The target is a hemerythrin-like domain-containing protein from Pseudoalteromonas. Its site is a mostly helical surface with an adjoining loop, and the binder set against it was a 94-residue minibinder.

Target sequence: MSNLITVYFEADHKRLDSLYLAFKHSFKEGNIKQAKAYFIAYKEGIEKHIVWEESVLFPFFEQQTGMLHGPTRVMTMEHQQVYRLNDAILACLEQQESSAAFELELEELLAGHNHKEENILYPMIDNNSNESQKAKLLLDIASLTNKP

Starting binder: PKELFEFYQEVAKKAKEKSPEFGRLAPQIFGEYLAEMMMDPKIMNRPLKAEDLSLKTYLEYVERAREEARREGDKIKEKAAEFLLRELREAMRQ

All structures and outcomes here were computed, not measured, and real binding may differ. Each trial mutated the reference, meaning the best design so far, which at first was the starting binder.

## Trial 1: F30->H + N45->L

Binder F30, in helix 2, rested on target M67, while N45, in helix 3, grazed target E108, L109 and G112. The variant was predicted to bind about as well as the reference and was not kept. H30 still met M67, and L45 had no lasting contact. Binder P27 gained target G66, while binder F5 lost target M124. One ring could apparently stand in for another at position 30.

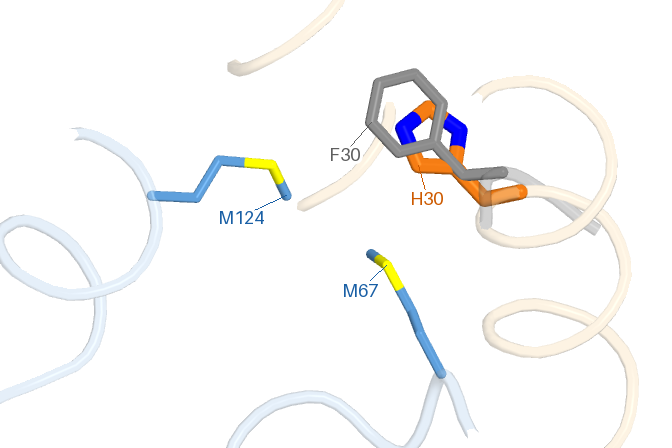
F30->H near target M67 and M124, with the old side chain gray, the new one orange and target residues blue. In every panel, a dashed line is a polar contact in that particular model; some don't hold up in repeat predictions, and the text doesn't count them.

## Trial 2: Y8->I + L34->Y

Binder Y8, in helix 1, lay against target M67, and L34, in helix 2, against target P71 and M124. Relative to the reference, the pair made a far poorer predicted binder. It could not be placed reliably on the target. Either mutation might have spoiled the hydrophobic fit.

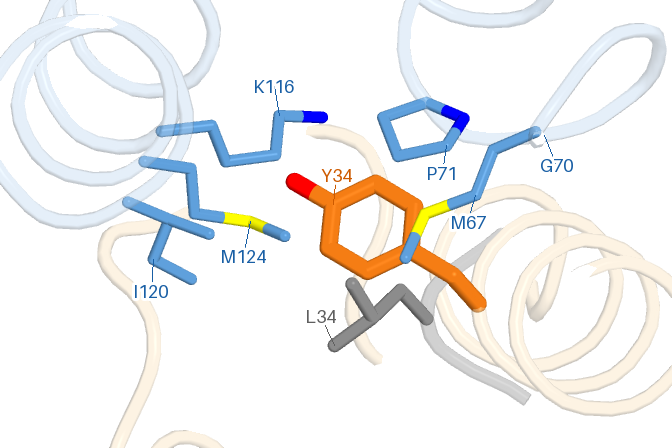
L34->Y among target M67, P71, I120 and M124.

## Trial 3: G31->S + P47->N

Binder G31, in helix 2, brushed target M67, H69, G70 and P71, and the binder's loop residue P47 leaned on target H115. This was a much weaker predicted hit than the reference, with no dependable binding arrangement. Serine may have crowded the target loop, or the binder's loop may have needed proline's rigidity.

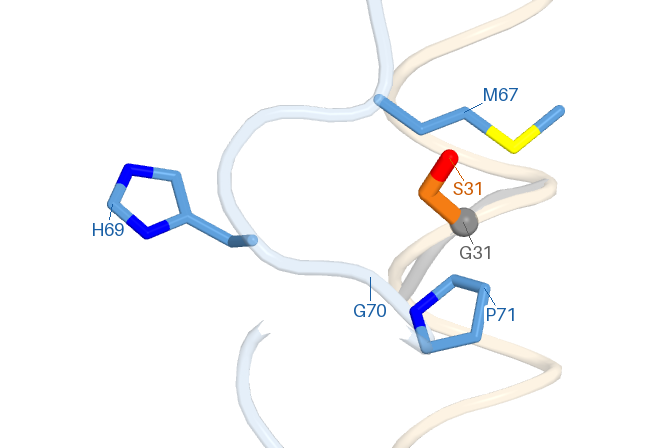
G31->S, with the variant laid onto the reference's pose, beside target M67, H69, G70 and P71.

## Trial 4: A35->E

Binder A35, in helix 2, sat against target G70. With glutamate there, the modelled grip was about the same, and the reference stood. E35 kept G70 and reached target V74, while binder M38 picked up target M75. Glutamate's methylene groups probably supplied packing while its charge stayed exposed.

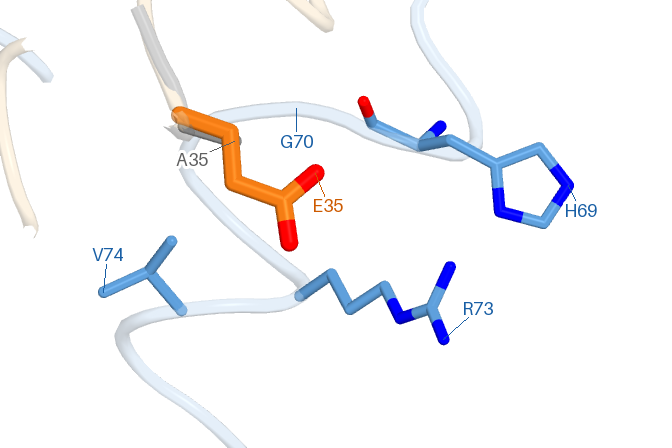
A35->E beside target H69, G70, R73 and V74.

## Trial 5: L34->A

This mutation shortened the binder leucine that contacted target P71 and M124. Predicted binding deteriorated sharply versus the reference, and no trustworthy placement emerged. Alanine's methyl group was probably too small to fill the space between these nonpolar residues.

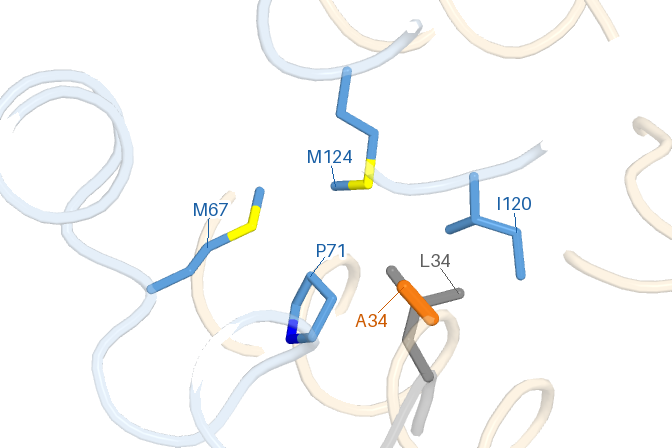
L34->A among target M67, P71, I120 and M124.

## Trial 6: M38->W + P47->L

Binder M38, in helix 2, nestled among target P71, V74, K116 and I120, while P47 met target H115. The binder bearing both mutations was expected to engage less tightly than the reference. Its position on the target was uncertain. A rigid tryptophan may not fit where flexible methionine did, though losing the proline could also have mattered.

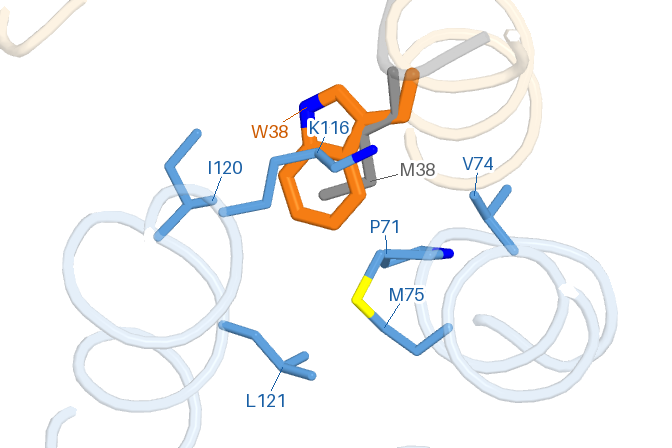
M38->W among target P71, V74, M75, K116 and I120.

## Trial 7: L34->Y

Binder L34, the partner of target P71 and M124, now became tyrosine with no accompanying mutation. The variant was predicted to bind far worse and had no well-defined pose. Tyrosine alone was thus enough for a loss like that in trial 2. With alanine also failing, the position seemed to need a medium-sized nonpolar side chain.

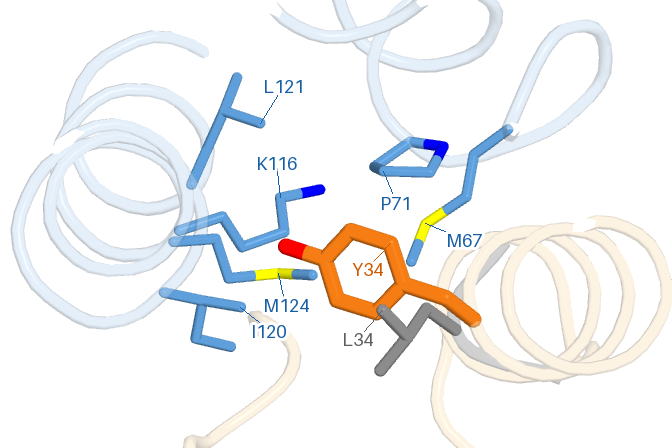
L34->Y among target M67, P71, K116, I120 and M124.

## Trial 8: Q9->K + E32->I

Binder Q9, in helix 1, only skimmed target N127, as E32, in helix 2, did target H69. Relative to the reference, the pair gave an equivalent predicted binder and was not adopted. K9 and I32 made the same glancing contacts, probably too slight for the changes in charge to matter.

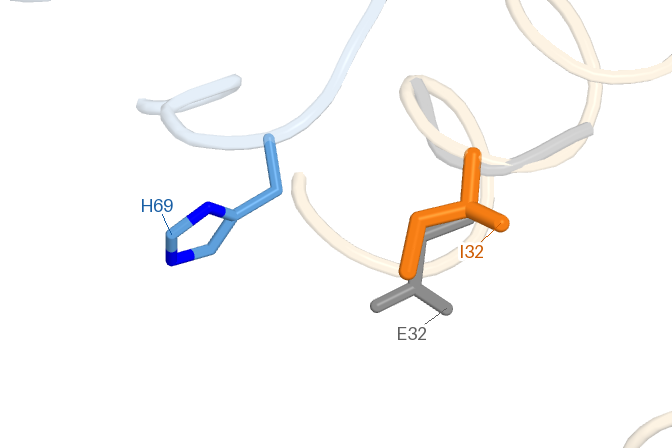
E32->I beside target H69.

## Trial 9: M39->N

Binder M39, in helix 2, pressed on target V74. The asparagine variant was a stronger predicted hit and became the reference. N39 still lay against V74, so the contacts did not explain the gain.

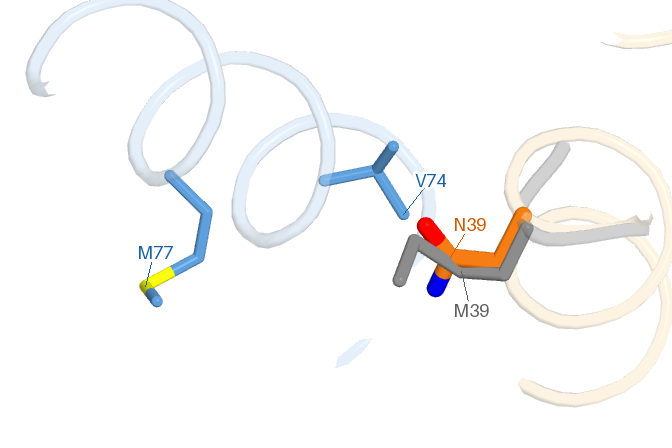
M39->N near target V74 and M77.

## Trial 10: Q9->K + G31->D

In the reference carrying N39, binder Q9 lightly touched target N127 and N128, and G31 grazed target M67, H69, G70 and P71. With both mutations, the modelled grip was far worse, and the binder found no convincing placement. Since K9 had been tolerated in trial 8, suspicion fell on D31. Like serine, aspartate may have needed room that the target loop did not offer, although neither was tested alone.

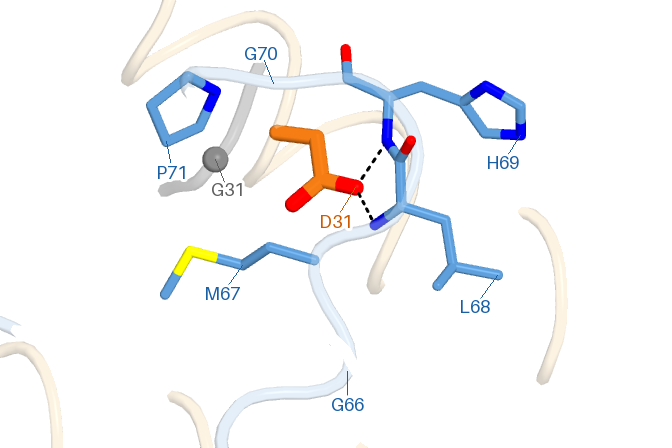
G31->D beside the target stretch from G66 to P71.

## Trial 11: K16->R + F30->A

Binder K16, in helix 1, had no stable target contact, while F30 rested on target M67. Predicted binding improved greatly, and this variant became the reference. R16 stayed off the target, and A30 scarcely reached M67. Elsewhere, binder Y8 gained target M124, and binder Q9 packed against and hydrogen-bonded to target N128. Removing the ring, which histidine had preserved in trial 1, may have let helix 1 settle closer, but the two mutations were not separated.

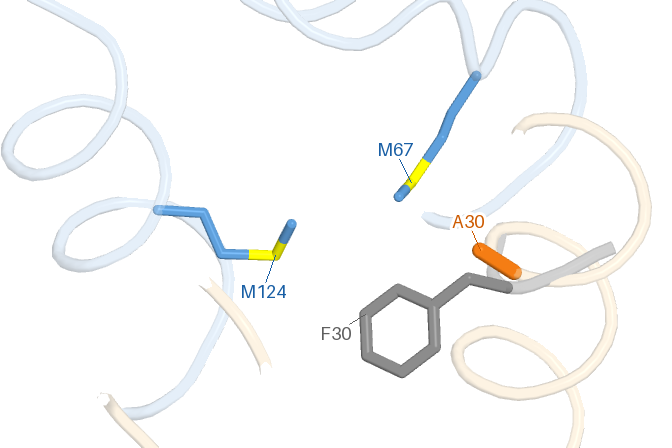
F30->A near target M67 and M124.

## Trial 12: Q9->N + D40->N

Binder Q9 now hydrogen-bonded to target N128 and the backbone of N127, whereas the binder's loop residue D40 had no persistent target partner. The variant was expected to engage far less tightly than the reference. N9 merely brushed both target asparagines, N40 stayed clear, and binder M44 lost target H115, K116 and I120. Asparagine, one methylene shorter than glutamine, probably could not span the gap, though D40->N may have contributed.

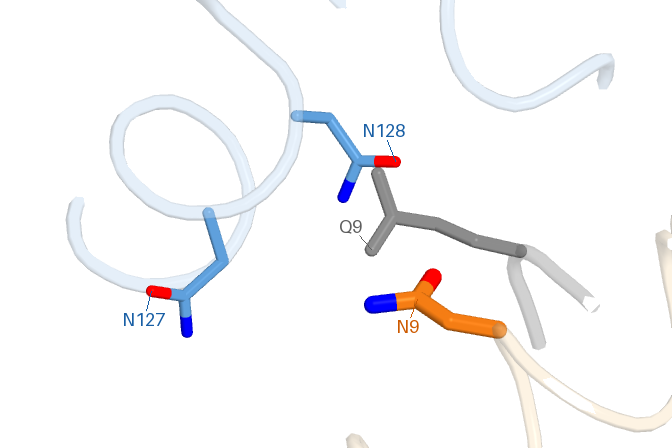
Q9->N beside target N127 and N128.

## Trial 13: Q9->N + Y33->A

Binder Q9, bonded to target N127 and N128, was mutated along with Y33, a helix 2 residue without a regular target contact. The variant was predicted to bind far worse. N9 lost the hydrogen bonds, and A33 remained off the target. Binder F5 gained target P123, and binder Y8 traded target M124 for packing and a hydrogen bond at target T65. Binder L34 lost target M67, and binder M44 lost target H115. The interface seemed to have shifted, with the new contacts failing to compensate.

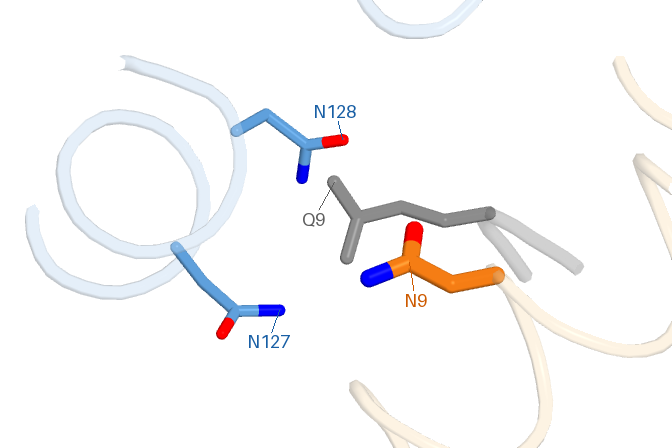
Q9->N near target N127 and N128.

## Trial 14: Q9->N + A12->I

The same shortening of binder Q9, the partner of target N127 and N128, accompanied a mutation at A12, which sat off the interface in helix 1. Relative to the reference, this made a much poorer predicted binder. N9 again fell short, I12 found no steady partner, and binder Y8 left target M124 to hydrogen-bond with the backbone of target T65. Similar losses with different companions implicated Q9->N without isolating it.

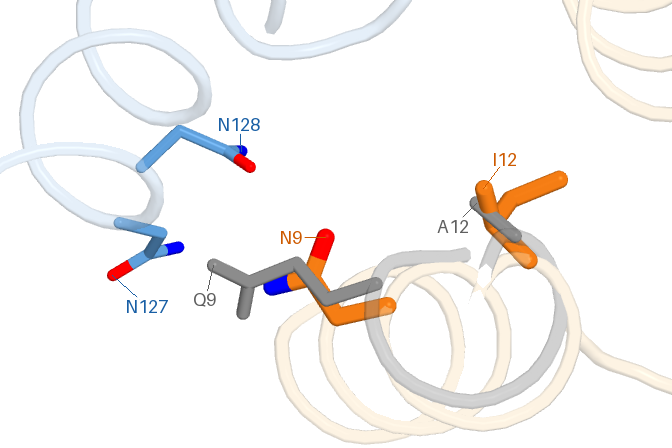
Q9->N + A12->I with target N127 and N128.

## Trial 15: F5->N + L53->A

Binder F5, in helix 1, covered target I120 and M124, and the binder's loop residue L53 also met I120. This was a far weaker predicted hit than the reference. N5 hydrogen-bonded to target N128, and A53 lost contact. Binder M37 and L48 gained I120, but binder Q9, M38 and M44 lost packing on target N128, M75 and H115, respectively. A new polar bond apparently could not replace the lost hydrophobic cover.

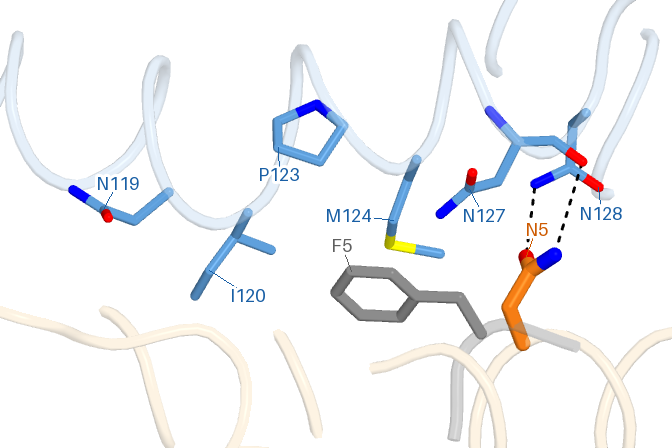
F5->N near target I120, P123, M124 and N128.

## The resulting design

The best design came from trial 11 and carried K16->R + F30->A + M39->N. It was predicted to bind far better than the starting binder, with a confidently modelled interface.

Final binder: PKELFEFYQEVAKKAREKSPEFGRLAPQIAGEYLAEMMNDPKIMNRPLKAEDLSLKTYLEYVERAREEARREGDKIKEKAAEFLLRELREAMRQ

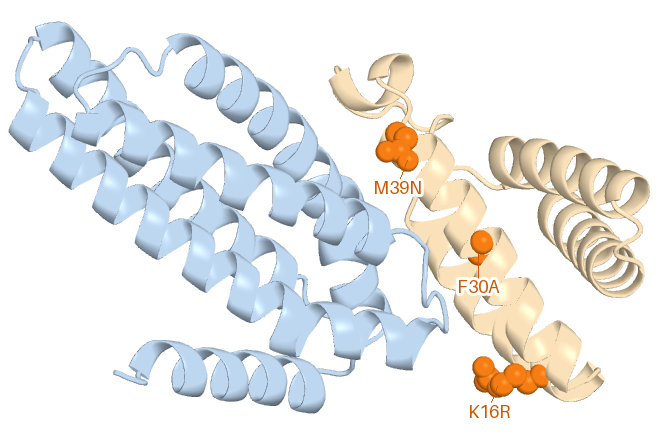
The whole final complex, with the target pale blue, the binder pale orange and side chains that differ from the start as orange spheres.

## What this target wants

The predictions favored hydrophobic cover over target M67, P71, I120 and M124, supplied by binder F5, Y8, L34, M38, M44 and L53. Leucine at 34 had the most direct support. At the edge, they favored glutamine at binder position 9, long enough to hydrogen-bond to target N127 and N128, and asparagine over methionine at 39, against target V74. Alanine at 30 was favored together with arginine at 16, and position 35 accepted alanine or glutamate.

The predictions disfavored alanine or tyrosine at binder position 34. On the less certain evidence of paired mutations, they also argued against adding a side chain at G31, shortening Q9, putting tryptophan at 38, replacing P47, or giving up the nonpolar bulk of F5 and L53.